Target, an AP2/ERF domain-containing protein from Bacteroidota: MEKKGRPATKPPTLKEGFYLEVRSKGSSTGVKIRRDTKAEMEFAVRQYEKSKTVTYLGEVKAGRWVDGKNAGKKT

Starting nanobody (VHH): QVQLQESGGGLVQAGGSLRLSCAASGSTLSFLVMGWYRQAPGKEREFVATIKYGGGTNYADSVKGRFTISRDNAKNTVYLQMNSLKPEDTAVYYCAVAPTGSDYISPDYPYWGQGTQVTVSS

This is the structural model for those sequences.
Amino acid sequence: MEKKGRPATKPPTLKEGFYLEVRSKGSSTGVKIRRDTKAEMEFAVRQYEKSKTVTYLGEVKAGRWVDGKNAGKKT
Amino acid sequence: QVQLQESGGGLVQAGGSLRLSCAASGSTLSFLVMGWYRQAPGKEREFVATIKYGGGTNYADSVKGRFTISRDNAKNTVYLQMNSLKPEDTAVYYCAVAPTGSDYISPDYPYWGQGTQVTVSS
């Protein structure tokens, strides 16, 4: 039996899920919003786009962006 | 990588109608805005219409009341219904998409279609 407590790990990557940037009009920066499911993200887009500029950053799976603005990148 | 396929262009008499379609590959959420631009020979590309994910639209003044943009989020497809066509509508029509939901599509985004010719004869 190995005596080590917690195994060594890399620093955490972004949590899996769907990511949106929400930015007030006229602002050069925004906040990242995460949702667990596509349906929840679709709802968030419809709500935020009423008054904010929204950018779909993508879905994160296994440390990578699988779609959206960041598609193909590592997190 | 996003691929865009326009269709529905052609030759039509003034006063007639055409419906353009553009299917986009990928997740629907990747296209928070979809739209149409056009370019006539010897002119700069000009804005025609955009539609946001939730249905908000923006039109060039020259097409308001004659053109209608719509989208089918399940098919990742944007449409342009063009009615009461005039010879000055003659142009190559380009489909474009972007992950940022704005009234215009930045020319810096690389996701533009190859274009479909619309020719309106008098």
């Amino acid at each position: 039996m190995e005596k080590k407590g917690r195994p060594a790990t890399k620093p955490p990557t972004l949590k899996e899920g769907f990511y949106l940037e929400v930015r007030s009009k006229g602002s050069s920066t925004g906040v990242k919003i995460r949702r667990d499911t596509k349906a929840e993200m679709e709802f968030a887009v419809r709500q935020y786009e009423k008054s904010k500029t929204v950018t779909y950053l993508g879905e994160v799976k296994a440390g990578r962006w699988v779609d959206g603005k960041n598609a193909g990148k590592k997190t | 990588q996003v691929q865009l396929q326009e269709s529905g262009g052609g030759l039509v008499q003034a006063g007639g109608s055409l419906r353009l379609s553009c299917a986009a590959s990928g997740s629907t959420l990747s296209f928070l805005v979809m739209g149409w631009y056009r370019q006539a020979p010897g002119k700069e590309r000009e804005f025609v219409a955009t539609i946001k994910y939730g249905g908000g639209t923006n039109y060039a003044d020259s097409v308001k009341g004659r053109f209608t943009i719509s989208r089918d989020n399940a098919k990742n497809t944007v449409y342009l219904q063009m009615n009461s066509l005039k010879p000055e509508d003659t142009a190559v029509y380009y489909c474009a998409v972007a992950p940022t939901g704005s009234d215009y599509i930045s020319p810096d985004y690389p996701y533009w279609g190859q274009g479909t010719q619309v020719t309106v004869s008098s």

The site spanned a target helix bearing K38, M41, E42, V45, R46 and E49, a strand including T53 to Y56, and a loop carrying D67, G68 and K69. Numbering is sequential along each chain, not by an antibody scheme, and every substitution was in the binder. All structures and binding effects described here were computed, and none was measured.

Step 1 was L29Y/L32E/P99E/T100I. In CDR1, L29 had rested against target K38, M41, E42 and Y56, and L32 against V45, V54, T55 and Y56. In CDR3, P99 and T100 had hydrogen-bonded to the target strand. Predicted binding was sharply reduced from the start, and no reliable pose emerged. A charge in the largely nonpolar surroundings of L32 was one plausible cause.

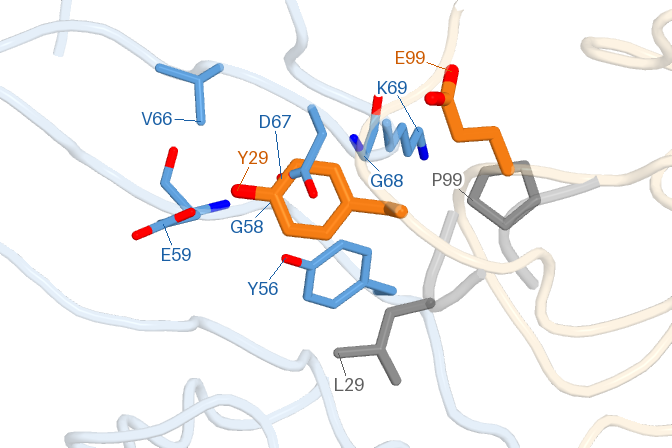
L29Y/P99E overlaid on the starting pose near target Y56, G68 and K69, with old side chains gray, new ones orange and target residues blue. Dashes in these pictures mark polar contacts in a single prediction; only those that persist from model to model count as bonds in the text.

Step 2, L29V/Y53N, changed L29 along with CDR2's Y53, which had hydrogen-bonded to target E42 and leaned on V45 and R46. The variant came out far behind in the prediction. Its placement was uncertain, but both smaller side chains may have covered less of the helix.

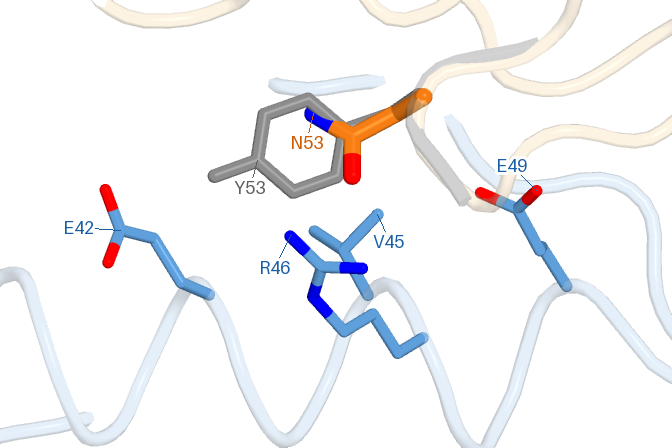
Y53N overlaid on the starting pose, beside target E42, V45 and R46.

Step 3 tried S27L/L32Y/G54L/P99L. S27 had grazed target K38 and D67, L32 had sat between helix and strand, and the G54 and P99 backbones had bonded to target E49 and Y56, respectively. The set was predicted to diminish binding greatly. No dependable complex was obtained, possibly because the bulkier residues crowded the site.

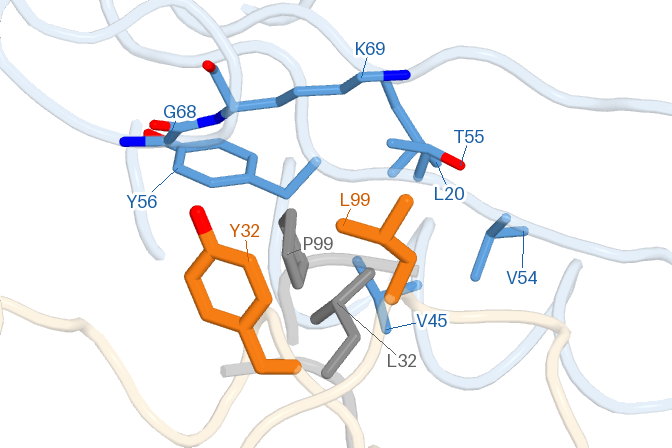
L32Y/P99L overlaid on the starting pose, near target V45, V54 and Y56.

Step 4, S27T/L29I, altered the peripheral S27 and the leucine lying between the target helix and Y56. Predicted binding fell steeply, and the binder could not be placed with confidence. Both new residues branch at the beta carbon, which may have suited the shape of CDR1 poorly.

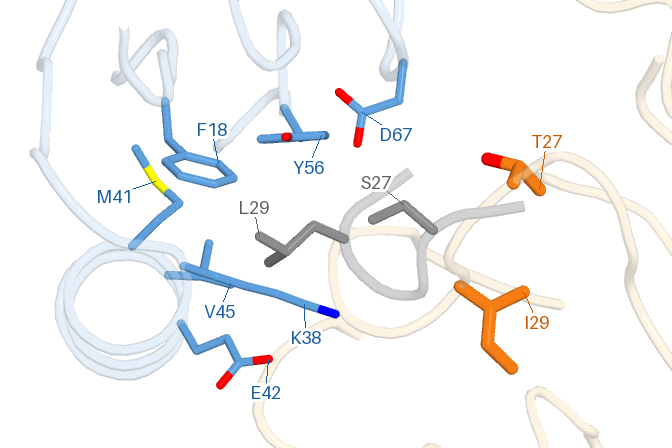
S27T/L29I overlaid on the starting pose, near target K38, M41 and Y56.

Step 5 introduced Y53L/P99F/G101S/Y104R. Y53 had engaged target E42, V45 and R46, the P99 and G101 backbones had paired with target Y56 and V54, and Y104 had made no lasting contact. Predicted binding improved, and this variant became the current lead.

L53 still touched target E42 and V45, without the hydrogen bond. F99 kept its backbone pairing and lay against target Y56, G68 and K69, while S101 kept its own and added a hydrogen bond to target E49. R104 stayed free, and T100 lost its packing against target T55. The broader aromatic contact and new polar bond probably outweighed the losses, though no substitution was tested alone.

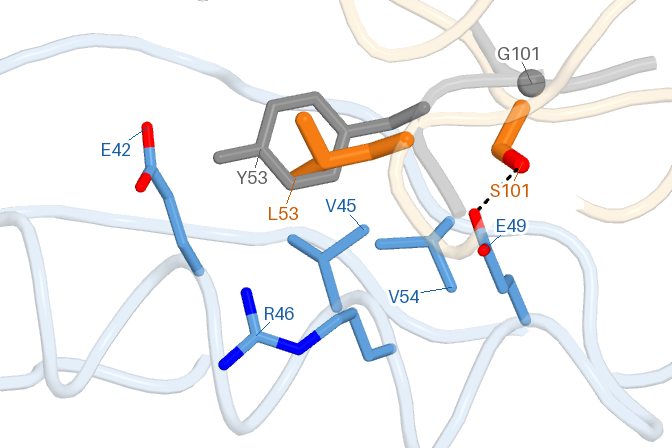
Y53L/G101S with target E42, V45, E49 and V54.

Step 6, F99L/S101D, replaced the ring against target Y56, G68 and K69 and the hydroxyl bonded to target E49. It came out far behind the current lead in the prediction. Both backbone pairings survived, but L99 lost target K69 and D101 brought a negative charge close to E49. Repulsion likely compounded the thinner packing.

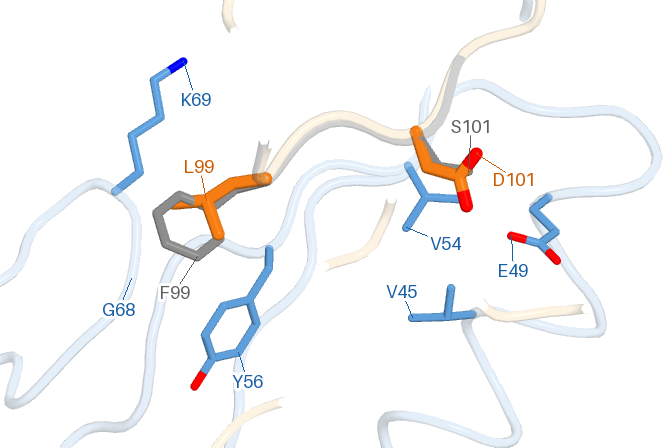
F99L/S101D with target E49, V54, Y56 and K69.

Step 7 was S27F/S30D/S101T/D103F. S27, S30 and D103 had made only glancing contacts, while S101 had bonded to target E49. Predicted binding was greatly reduced. Neither phenylalanine found a steady partner, and T101 bonded to the target V54 backbone instead of E49. D30 formed a salt bridge with target K38 but also approached E42, whose like charge may have offset that attraction.

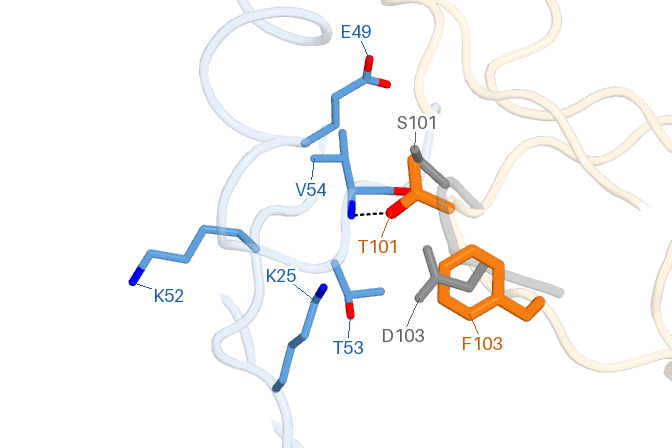
S101T/D103F with target K25, E49 and V54.

Step 8, S101M/D103E, changed the serine bonded to target E49 and the aspartate that brushed target K25. The pair was predicted to diminish binding. M101 lay against target E49 and V54, E103 reached K25, and binder K52 lost its contact with E49. Nonpolar bulk seemed a poor exchange for a hydroxyl beside that carboxylate.

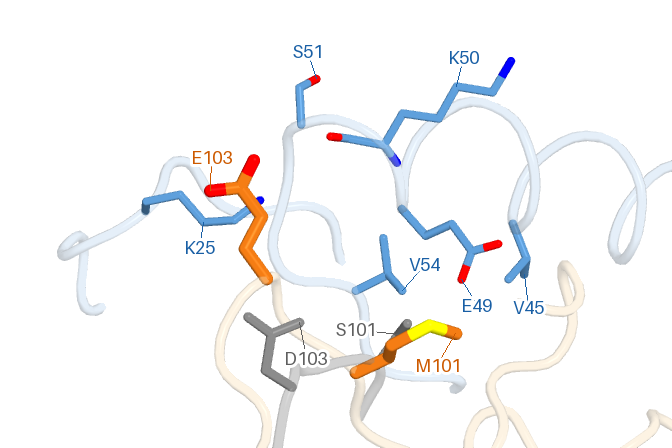
S101M/D103E with target K25, E49 and V54.

Step 9 combined G54I/T100A/S101T/Y109L. G54 and S101 had hydrogen-bonded to target E49 and T100 to target T55, while Y109 had no steady partner. The prediction put this variant far behind. All three bonds disappeared, and L53 lost target V45. New contacts, including I54 against target E42 and R46, apparently did not compensate.

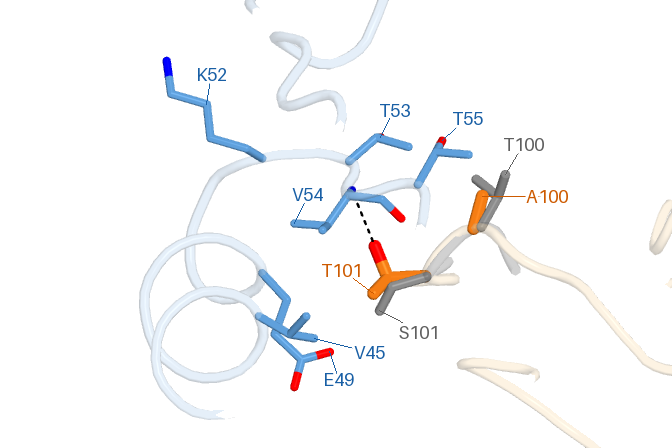
T100A/S101T with target E49, V54 and T55.

Step 10 made K52R/G54P/F99Y/Y109L. Binder K52 and G54 had both contacted target E49, F99 had spanned target Y56 and the loop, and Y109 had been unengaged. Predicted binding was essentially unchanged, so the current lead stayed. R52 formed a salt bridge with target E49, and S30 and D103 gained hydrogen bonds. However, P54, lacking an amide hydrogen, lost the E49 bond, and Y99 and L53 stopped packing against target Y56 and V45, respectively. Gains and losses may have cancelled.

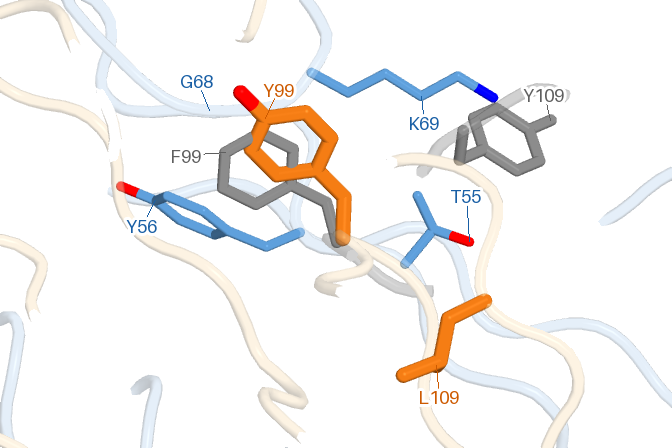
F99Y/Y109L with target Y56, G68 and K69.

Step 11, K52R/G54S/F99G/Y109N, revisited the same two neighbours of target E49, the ring at 99 and the free Y109. Here predicted binding was reduced. R52 and S54 both hydrogen-bonded to target E49, and N109 remained free. G99 retained only the backbone pairing with target Y56, suggesting that extra polar bonds could not replace the ring's packing.

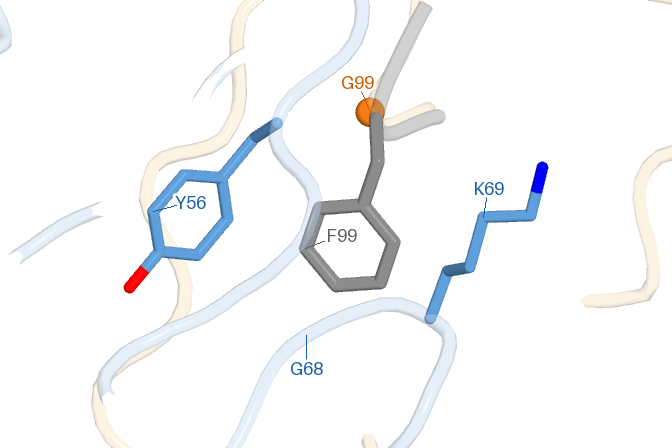
F99G with target Y56, G68 and K69.

In step 12, S30H/L32R replaced a serine that skimmed the target helix and the leucine seated on target V45, V54, T55 and Y56. The substitutions were predicted to diminish binding severely. No trustworthy pose resulted. As in step 1, a charge at position 32 may have been incompatible with this nonpolar patch.

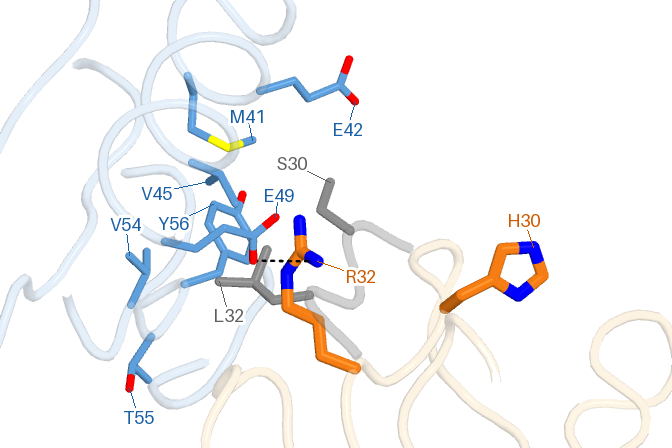
S30H/L32R overlaid on the current lead's pose, near target V45, V54 and Y56.

Step 13 was S27D/T100P. S27 had lightly touched target D67, and T100 had hydrogen-bonded to target T55. The variant fell far behind in the prediction. D27 only grazed target K38, and P100 made faint contact with the strand. Proline removed the hydroxyl and may also have strained the backbone between the paired residues 99 and 101.

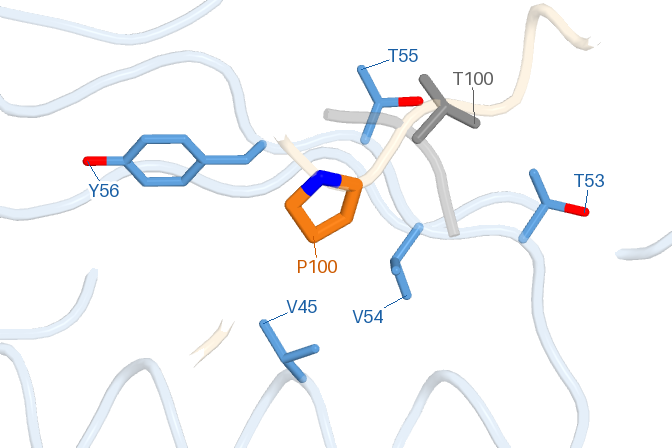
T100P with target V54, T55 and Y56.

Step 14 tried T28S/S30G. T28 had brushed target D67 and G68, and S30 had skimmed the target helix and Y56. The pair was predicted to boost binding and was carried forward into the current lead. S28 hydrogen-bonded through its backbone to target K38 and D67, and through its hydroxyl to D67, while G30 had no steady contact. Trimming both side chains may have let CDR1 settle into a better bonding position.

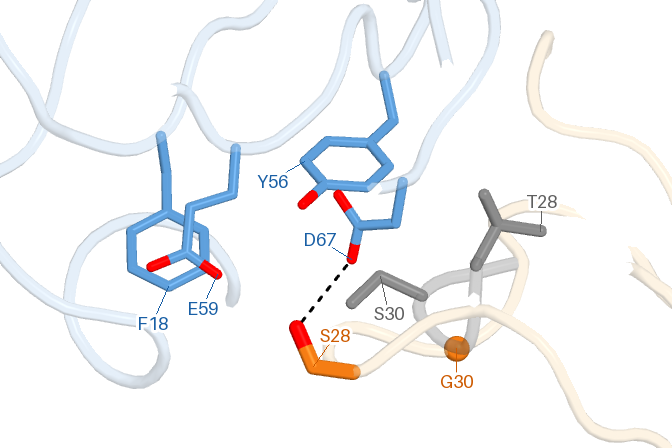
T28S/S30G near target Y56, E59 and D67, with the earlier binder overlaid on the new pose.

Step 15 introduced G26Q/L29G/L32M/K52V. G26 had grazed target D67, both leucines had bridged the target helix and strand, and binder K52 had bonded to the target E49 backbone. Predicted binding dropped far below that of the current lead. Q26 was unengaged, G29 traded its packing for backbone bonds, M32 lost target T55, and V52 lost the hydrogen bond. A salt bridge from D103 to target K25 also disappeared. Removing the L29 side chain was probably part of the cost.

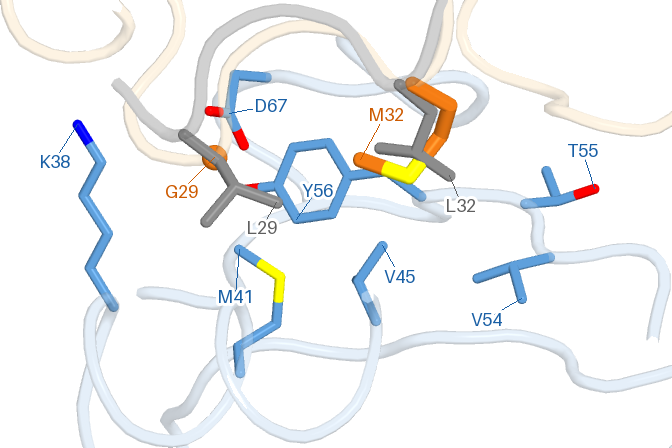
L29G/L32M with target M41, V45, Y56 and D67.

Step 16 was G26V/S27T/G54A/S102T. G26 and S27 had lain at the rim near target D67, G54 had bonded to target E49, and S102 had rested on target T53. It came out far behind in the prediction. A54 touched target R46, but both it and binder K52 lost their bonds to E49, and T102 left T53. S28, L29 and S101 gained hydrogen bonds, so the contacts did not readily explain so large a drop.

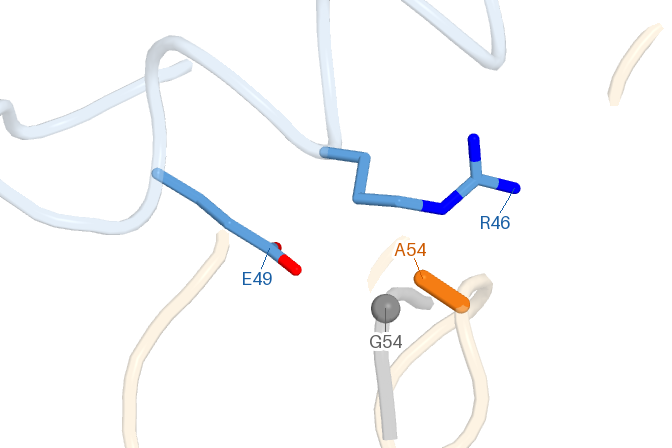
G54A with target R46 and E49.

Step 17, L32N/G54D/F99I/S102R, changed residues that had contacted target V45, E49, Y56 and T53, respectively. Predicted binding was heavily reduced, with no reliable placement. A polar residue on the nonpolar patch and an acid near target E49 were both plausible liabilities.

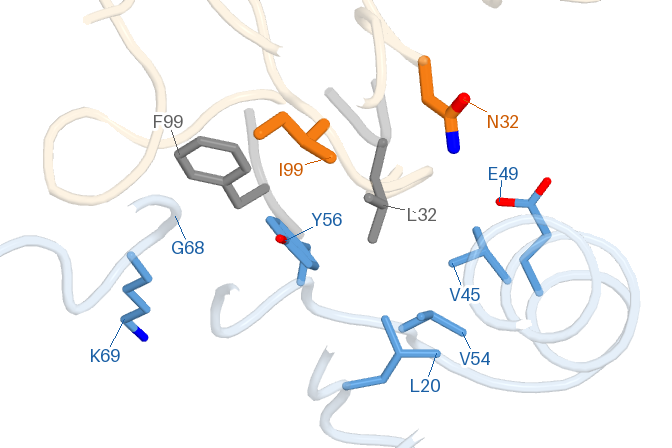
L32N/F99I overlaid on the current lead's pose, near target V45, V54 and Y56.

Step 18 made F99V/Y109F. F99 had covered target Y56, G68 and K69, and Y109 had just reached K69. The variant came out behind in the prediction. V99 kept the backbone pairing but no longer packed against target Y56, and F109 had no steady partner. Although S101 regained a bond to target E49, L29 lost target M41 and E42, and S28 lost its backbone bond to D67. The smaller residue at 99 may have shifted how the binder sat.

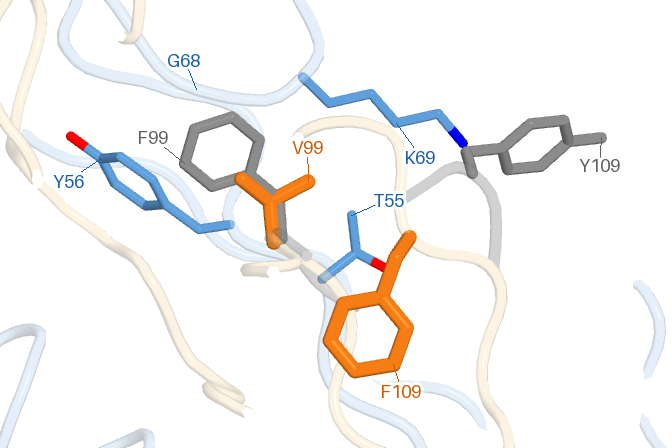
F99V/Y109F with target Y56, G68 and K69.

The best design was the lead from step 14, T28S/S30G/Y53L/P99F/G101S/Y104R, which came out far ahead of the start in the prediction and had a confidently modelled interface: QVQLQESGGGLVQAGGSLRLSCAASGSSLGFLVMGWYRQAPGKEREFVATIKLGGGTNYADSVKGRFTISRDNAKNTVYLQMNSLKPEDTAVYYCAVAFTSSDRISPDYPYWGQGTQVTVSS

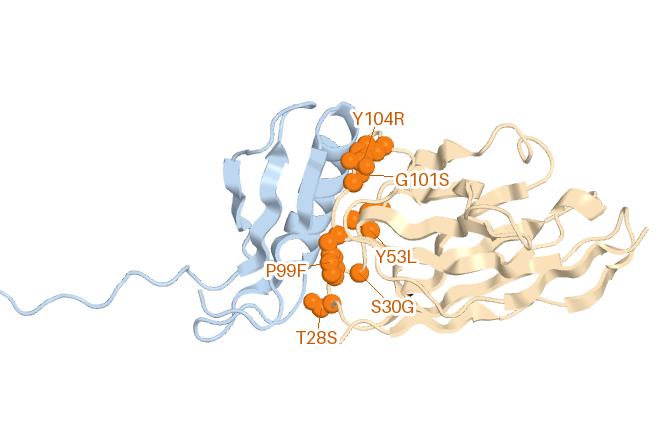
The whole final complex, with the target pale blue, the binder pale orange and side chains that differ from the start as orange spheres.

Overall, the predictions favored a binder with leucines at 29 and 32 covering the nonpolar surface between the target's helix and strand, and a CDR3 backbone paired with target V54 and Y56. Along that strand they favored an aromatic ring at binder position 99, threonine at 100 to bond with target T55, and serines at 101 and 102, followed by D103 opposite target K25. In CDR1, the small pair S28 and G30 went with hydrogen bonds to target K38 and D67. In CDR2, L53 covered the helix, while a basic residue at 52 and the backbone of G54 engaged target E49.

The predictions disfavored variants with charged or polar residues at 32, replacements for L29, nonaromatic replacements for F99, proline at 100, or acids near target E42 and E49. Because substitutions always came in groups, each of these single-position preferences remains an inference.